Mutating a nanobody against an archaeal MoaD/ThiS protein

The target is a MoaD/ThiS family protein from a Desulfurococcaceae archaeon.

Target sequence: MVKVRVTYIGSLADVLGLHTEVIEISSDNAVITVGELIKFLCLTRPSFKTFMGSVPLLHVFIDDKEASASDTLKEGDKVTLMPPLYEGG

Starting nanobody, numbered sequentially along the chain: QVQLVESGGGLVQAGGSLRLSCAASGRTDSIEMMGWFRQAPGKERDIVAAIFVSSGRTYYADSVKGRFTISRDNAKNTVYLQMNSLKPEDTAVYYCNALLSGAREGQYENSWGQGTQVTVSS

Backbone model:
Amino acid sequence: MVKVRVTYIGSLADVLGLHTEVIEISSDNAVITVGELIKFLCLTRPSFKTFMGSVPLLHVFIDDKEASASDTLKEGDKVTLMPPLYEGG
Amino acid sequence: QVQLVESGGGLVQAGGSLRLSCAASGRTDSIEMMGWFRQAPGKERDIVAAIFVSSGRTYYADSVKGRFTISRDNAKNTVYLQMNSLKPEDTAVYYCNALLSGAREGQYENSWGQGTQVTVSS
């Protein structure tokens, strides 16, 4: 099992109605990828999927270091999801 | 697009087993994940189990861990939900869902099946 804490920044937290949650996914080798986490969130959280379609990209951080979809997550990792900066009205 | 057809639902006594099937057709090469959701009367549709197509990794809701198993037949683009030790609380319409890759990276679409009724009597 891989258990990670996900934190949502800014408008993403507003859209989902929460700032943080713990996600648990089965894994034989005790890892999942960032891309798999994102797909899981799109599958299970309709607001997240809609939000992903509305932005050009999403910044992902593992313990304060920016990560890409191929990077792995292990038990206990902290993942921060940050939308791109908007130009003000 | 992708079409999903569920089968295998029915009436079963508590403690019994059922196996649900979900056959995918159409643009099945776009499928990234497949999963099972369920909706009991008066409740929202909740995730039950999911599987990542390429890695085979799985997710289970706490209420079904140890009792349900999701699996996939890659050759037939079919996922199964083996449901053991069924309880009356498992009574619901079970829906298959597929997460599809969209037009660009990071975009996804869902496809839903029609649902199959599972009724567990005491």
């Amino acid at each position: 099992m891989v258990k990670v804490r996900v934190t949502y920044i800014g408008s993403l937290a507003d859209v989902l109605g929460l700032h943080t949650e713990v996600i648990e996914i089965s894994s034989d080798n005790a890892v999942i990828t960032v891309g798999e986490l994102i797909k899981f969130l799109c599958l299970t959280r309709p607001s997240f999927k809609t939000f992903m379609g509305s932005v050009p990209l999403l910044h992902v951080f593992i313990d304060d270091k920016e990560a890409s979809a191929s990077d792995t997550l292990k038990e206990g990792d902290k993942v921060t999801l940050m939308p791109p900066l908007y130009e003000g009205g | 697009q992708v079409q999903l057809v569920e089968s295998g639902g029915g009436l079963v006594q508590a403690g019994g087993s059922l196996r649900l099937s979900c056959a995918a057709s159409g643009r099945t090469d776009s499928i990234e994940m497949m999963g099972w959701f369920r909706q009991a009367p008066g409740k929202e549709r909740d995730i039950v189990a999911a599987i990542f197509v390429s890695s085979g990794r799985t997710y289970y809701a706490d209420s079904v861990k140890g009792r349900f198993t999701i699996s996939r037949d890659n050759a037939k683009n079919t996922v199964y939900l083996q449901m053991n030790s069924l309880k009356p609380e498992d009574t619901a319409v079970y829906y298959c869902n597929a997460l599809l890759s969209g037009a660009r990276e990071g975009q996804y679409e869902n496809s839903w099946g029609q649902g199959t009724q599972v009724t567990v009597s005491s």

All the structures and binding effects described here come from computation, and none has been measured.

The first variant carries F52L, in the nanobody's CDR2 loop, where F52 rests against the target's I25 and E36. Is it predicted to retain less affinity than the parent sequence, the best design so far? Yes, far less, so F52 stays. The variant has no reliable modelled pose, which leaves no new contacts to inspect. Leucine is still hydrophobic, but it may be a poor substitute for a broad, flat ring.

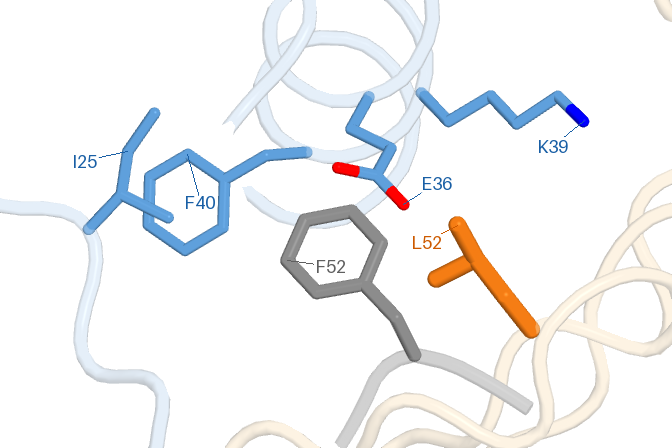
F52L, with the old side chain in gray, the new one in orange, and target residues I25, E36, K39 and F40 in blue. Each close-up shows one of several predicted models, with close polar atoms joined by dashes; some don't hold up in repeat predictions, and the text doesn't count them.

In CDR1, M33 lies against the target's K39, F40 and L43. Is M33I worth synthesizing for tighter binding? Probably not, since predicted binding looks unchanged, and the parent sequence stands. The branched isoleucine reaches K39 and L43 but misses F40, and the nanobody's R57 loses a hydrogen bond to the target's S27. These losses appear tolerable.

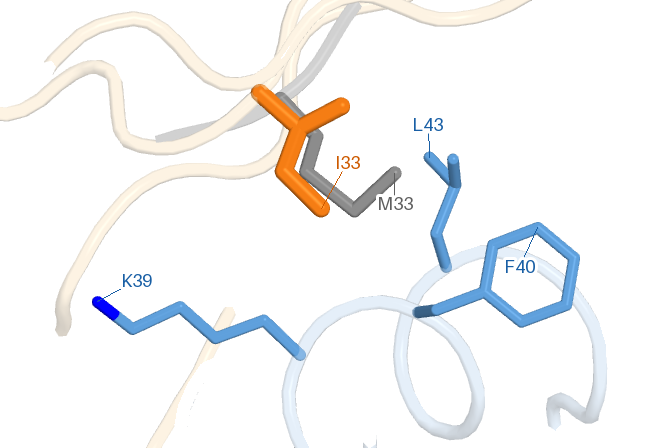
M33I beside target residues K39, F40 and L43.

The next variant combines T58D in CDR2 with Y108F in CDR3. T58 makes a backbone-to-backbone hydrogen bond with the target's S26, while Y108 leans on the target's K39 and C42. Is the pair an improvement or a regression? A large predicted regression, with no dependable pose, and both mutations are dropped. A new charge beside the backbone pairing could be responsible, as could the missing tyrosine hydroxyl.

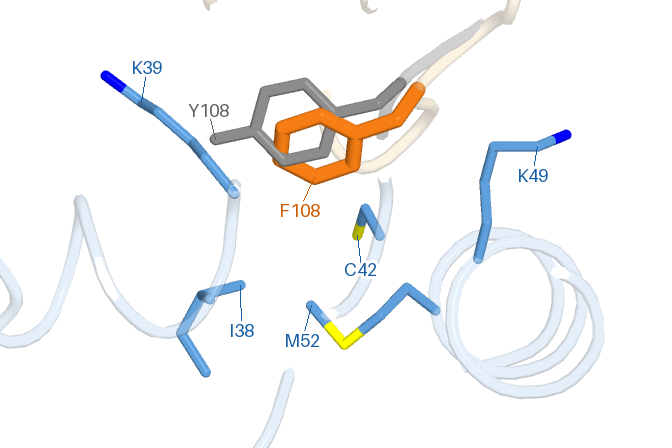
Y108F, laid onto the earlier design's pose, with target residues I38, K39, C42, K49 and M52.

S54D adds a negative charge to CDR2, at a serine that makes no steady contact with the target. Is this variant expected to retain less affinity than the parent sequence? No, it is predicted to hold more, and S54D is carried forward. The aspartate makes no steady contact either, so contacts do not explain the gain. An effect on loop shape or longer-range electrostatics is possible.

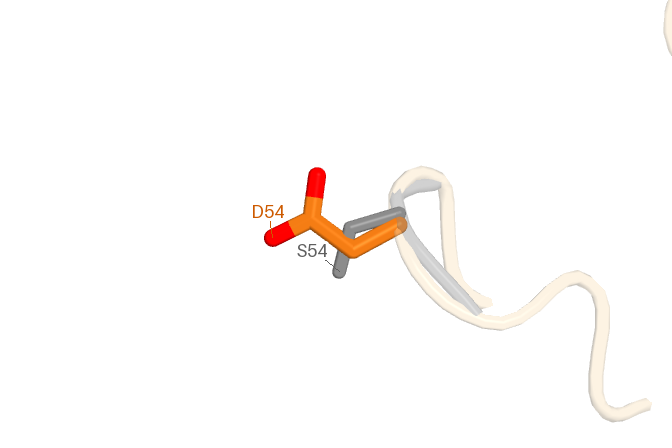
S54D, with no target residue close enough to be drawn.

E105S and Y108M both alter CDR3, where E105 only grazes the target's A69 and Y108 sits against its K39 and C42. Is this variant worth making for tighter binding? No, it is predicted to bind far worse and is set aside. S105 has no lasting contact. M108 keeps the tyrosine's partners and adds the target's K49, while the nanobody's R104 gains a hydrogen bond to the target backbone at G53. These contacts do not account for the drop, which could reflect losing the aromatic ring, the glutamate or both.

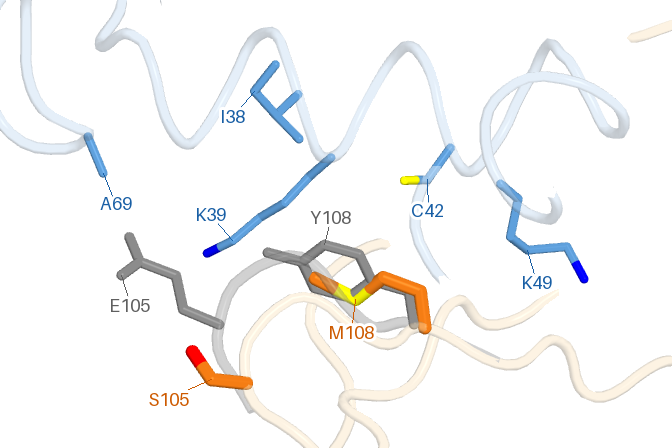
Y108M and E105S with target residues I38, K39, C42, K49 and A69.

R57H changes a well-connected CDR2 residue. The arginine lies along the target's S27, I32 and E36, forms a salt bridge with E36, and hydrogen bonds to S27, N29 and the backbone of V31. Is histidine an improvement or a regression? A predicted improvement, so R57H joins S54D in the parent sequence. H57 hydrogen bonds to S27 and E36 and still nestles against S27 and I32. Its compact ring may serve this polar patch with less flexibility to give up on binding, offsetting the lost salt bridge.

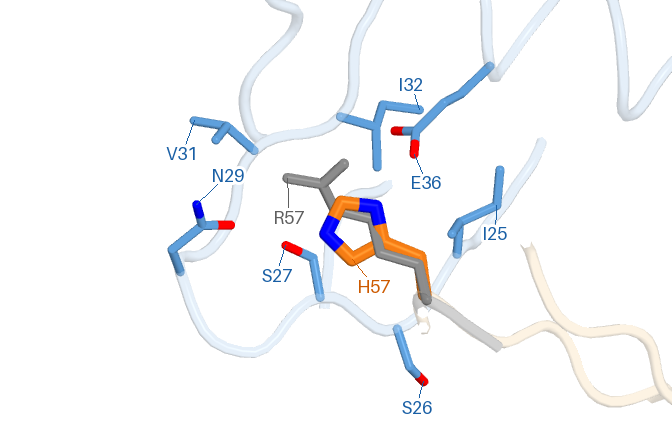
R57H among target residues S27, N29, V31, I32 and E36.

Y108I replaces the CDR3 tyrosine that meets the target's K39 and C42, this time with no accompanying mutation. Does the variant retain less predicted affinity than the parent sequence? Yes, much less, and the tyrosine is kept. No trustworthy pose emerges. Here the loss belongs to position 108 alone, suggesting that a short, branched side chain cannot stand in for tyrosine's ring and hydroxyl.

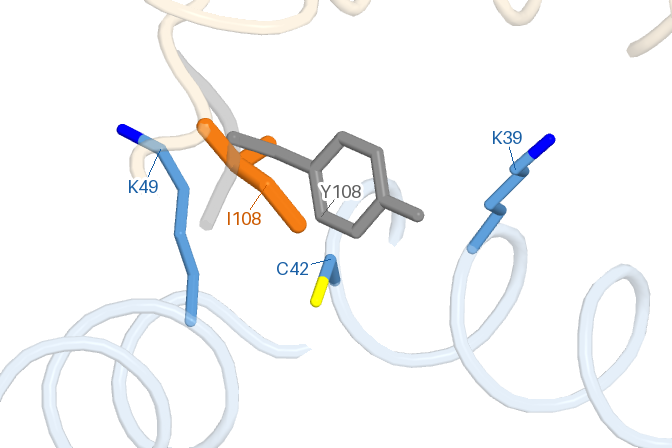
Y108I near target residues K39, C42 and K49.

G106L adds a side chain where a CDR3 glycine just brushes the target's M52. Would it be worth synthesizing to tighten binding? Probably not, as computed binding is about the same, and the glycine remains. Leucine reaches the target's I38, and the neighbouring nanobody residue Q107 gains a hydrogen bond to the backbone of M52. There seems to be room here, though the added contact may only repay the cost of replacing a conformationally permissive glycine.

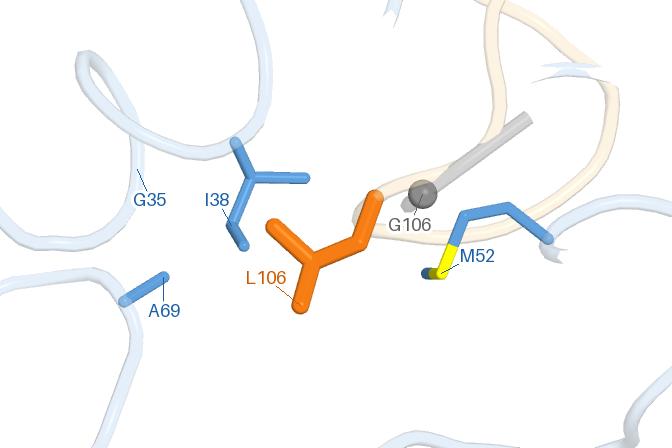
G106L with target residues G35, I38, M52 and A69.

Next, H57N in CDR2 comes with Q107D in CDR3. H57 hydrogen bonds to the target's S27 and E36 and touches I32, while Q107 skims the target's G53. Is this an improvement or a regression? Neither, since it is predicted to perform on par, and the parent sequence is unchanged. N57 keeps those hydrogen bonds and trades the I32 contact for a bond to the backbone of the target's V31. D107 only grazes the target's M52 and G53, and the nanobody's R104 loses contact with the target's P56. The preserved bonds at position 57 may explain the tolerance.

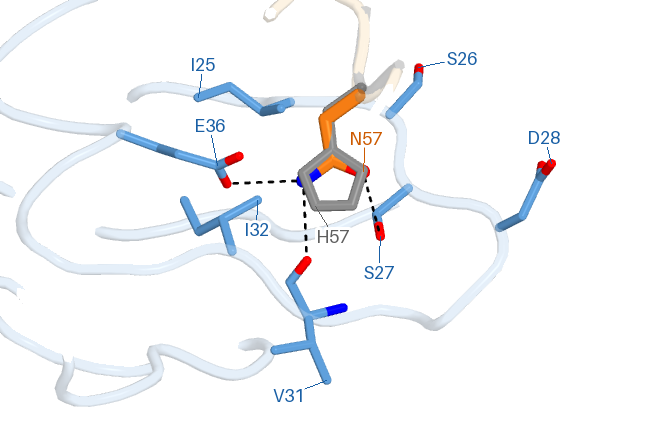
H57N among target residues S27, V31, I32 and E36.

Another variant pairs M33L with N110I. M33 contacts the target's K39, F40 and L43, and N110, in CDR3, touches and hydrogen bonds to the target's K49. Is it expected to retain less affinity? No, it is predicted to retain about the same, and neither mutation is adopted. L33 keeps the methionine's partners, and I110 touches K49 without the hydrogen bond. The nanobody's F37 picks up the target's T44, while its R104 lets go of the target's P56. Leucine seems an adequate hydrophobic replacement, and the K49 bond looks dispensable, although opposing effects could be cancelling.

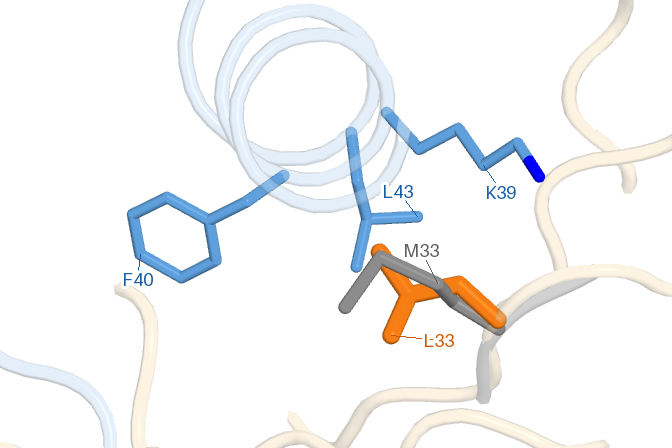
M33L beside target residues K39, F40 and L43.

H57R with N97W restores arginine where histidine meets the target's S27, I32 and E36, and puts tryptophan where a CDR3 asparagine scarcely reaches the target's L43. Is this one worth making for tighter binding? No, it is predicted to bind far worse and is discarded. It has no convincing pose. Undoing R57H should cost something, but earlier designs dock with arginine there, so crowding by the bulky tryptophan is a likely further cause.

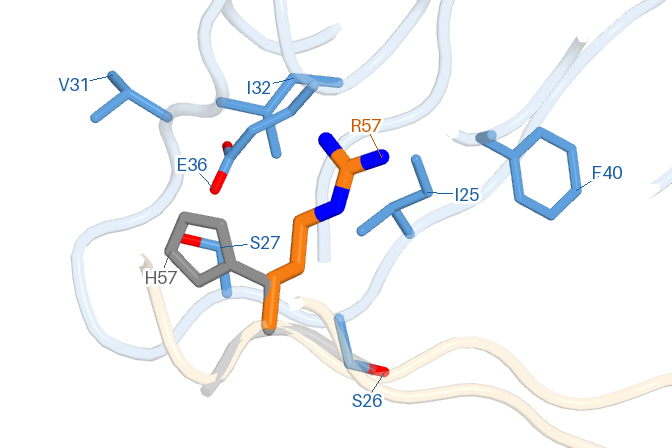
H57R, laid onto the earlier design's pose, with target residues S27, V31, I32 and E36.

F52R puts a positive charge in place of the CDR2 ring that sits on the target's I25 and E36. Is that an improvement or a regression? A large predicted regression, so phenylalanine stays. The variant cannot be placed on the target with confidence. Arginine could in principle pair with E36, but a flexible, charged side chain probably cannot reproduce the ring's fit against nonpolar I25.

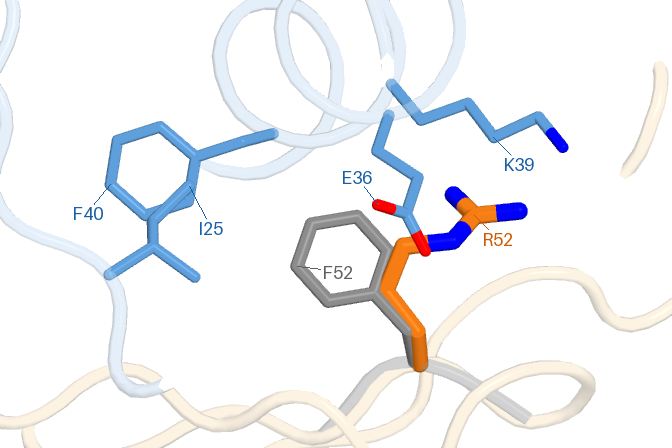
F52R, laid onto the earlier design's pose, with target residues I25, E36, K39 and F40.

M33L now appears with N97D. The methionine covers the target's K39, F40 and L43, and the asparagine lightly touches L43. Does this variant retain less predicted affinity than the parent sequence? No, about the same, and it is not carried forward. L33 again preserves the methionine's contacts, and D97 settles against L43. The nanobody's R104 loses its hydrogen bond to the target backbone at V55 and its contact with P56. Both replacements are close in size to the originals, which may be why little changes.

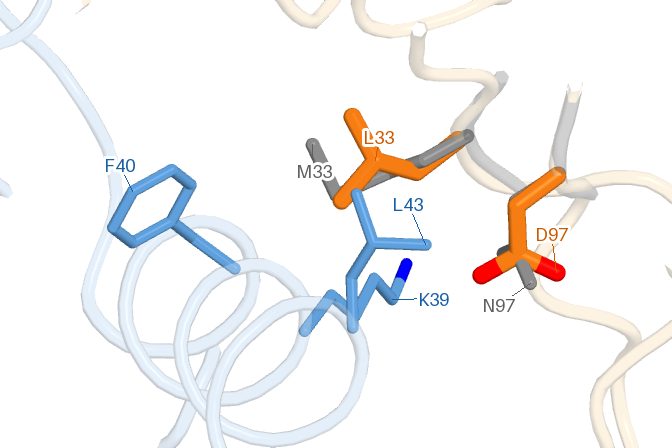
M33L and N97D with target residues K39, F40 and L43.

F52I brings a branched hydrophobic side chain to the CDR2 position where phenylalanine meets the target's I25 and E36. Is this variant worth synthesizing for tighter binding? No, it is predicted to bind far worse, and the parent sequence keeps F52. Isoleucine still touches E36 but no longer reaches I25. Together with the leucine and arginine variants, this suggests that the flat aromatic ring matters for spanning both target residues.

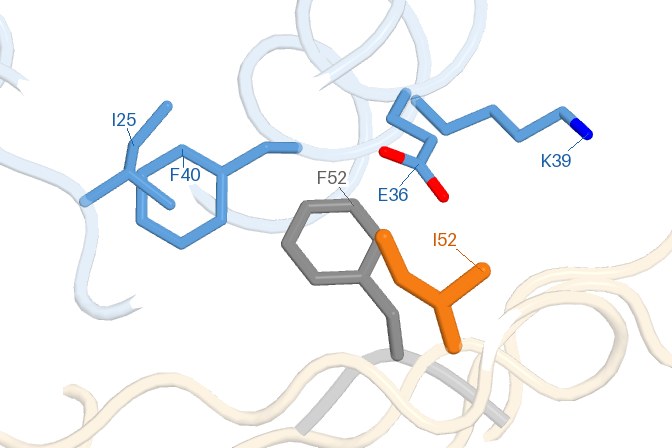
F52I with target residues I25, E36, K39 and F40.

N97H, on its own, enlarges the CDR3 asparagine at the edge of the target's L43. Is it an improvement or a regression? A predicted regression, and N97 is retained. Histidine does press against L43, so closer contact is no guarantee of a gain. Taken with the aspartate and tryptophan variants, this suggests that position 97 has little room for a ring.

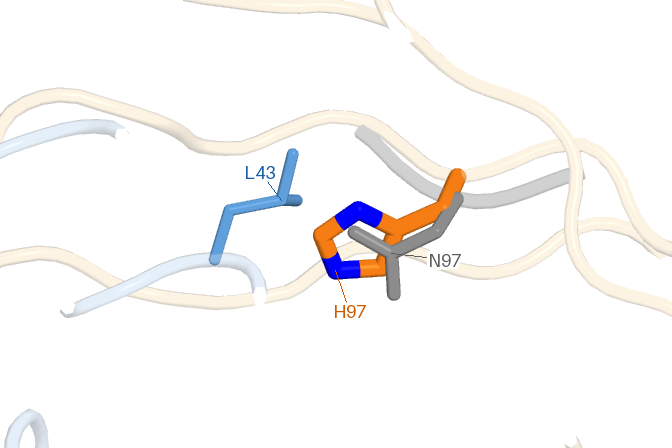
N97H next to target residue L43.

L99Y changes a CDR3 leucine that is tucked among the target's K39, C42 and L43. Is this variant predicted to retain less affinity than the parent sequence? Yes, far less, so the leucine stays. Without a reliable pose the cause is uncertain, but a longer ring with a polar tip probably overfills a space that suits leucine.

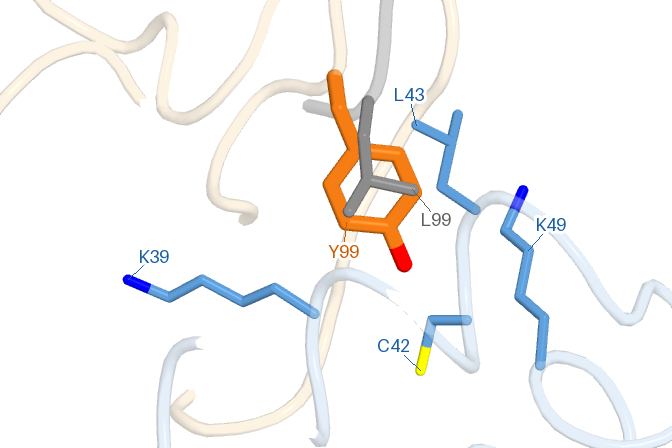
L99Y with target residues K39, C42, L43 and K49.

G106F and N110S change the CDR3 glycine that brushes the target's M52 and the asparagine that hydrogen bonds to its K49. Is this variant worth making for tighter binding? Likely so, since it is predicted to bind better than the parent sequence, and both mutations are kept. F106 lies against the target's I38, V60 and A69, while S110 hardly reaches K49. The nanobody's Q107 now rests on the target's M52 and G53 and bonds to the M52 backbone, while its R104 loses the bond to the target's V55. Phenylalanine spans more of this hydrophobic patch than leucine does, a plausible source of the gain, but neither mutation is tested alone.

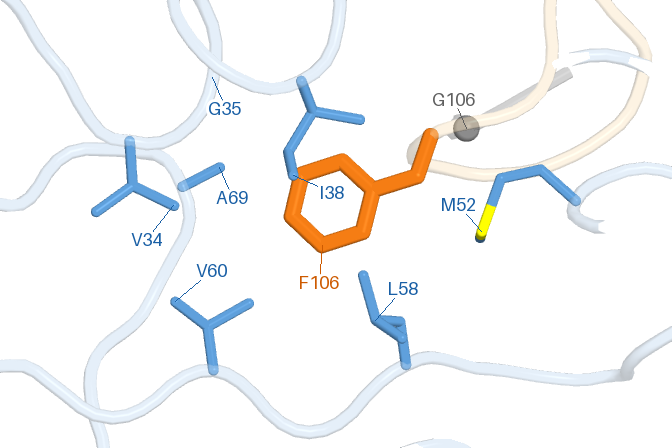
G106F among target residues I38, M52, V60 and A69.

The best design overall carries S54D, R57H, G106F and N110S. It is predicted to bind far better than the starting nanobody, and its interface is modelled with confidence.

Final sequence: QVQLVESGGGLVQAGGSLRLSCAASGRTDSIEMMGWFRQAPGKERDIVAAIFVDSGHTYYADSVKGRFTISRDNAKNTVYLQMNSLKPEDTAVYYCNALLSGAREFQYESSWGQGTQVTVSS

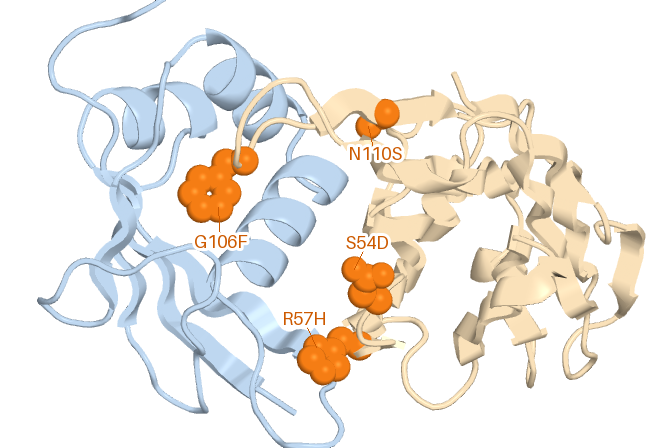
The whole final complex, with the target in pale blue, the nanobody in pale orange and the side chains that differ from the start as orange spheres.

For this target, the predictions favor a closely fitted, largely hydrophobic surface against the helix bearing K39, F40, C42 and L43. The nanobody supplies it with M33, L99 and Y108, supported by F37 and Y59. Position 33 appears to accept other medium-sized hydrophobic side chains, whereas 99 does better with leucine than tyrosine, and every variant lacking Y108 fares far worse.

In CDR2, the predictions favor phenylalanine at 52 against the target's I25 and E36, a compact hydrogen-bonding residue such as histidine at 57 facing the target's S27 and E36, and aspartate at 54, for reasons that remain unclear. In CDR3, they favor phenylalanine at 106, reaching the target's I38, V60 and A69, in combination with serine at 110. They argue against aliphatic or positively charged replacements for F52, against replacing Y108, and against rings at 97 or 99.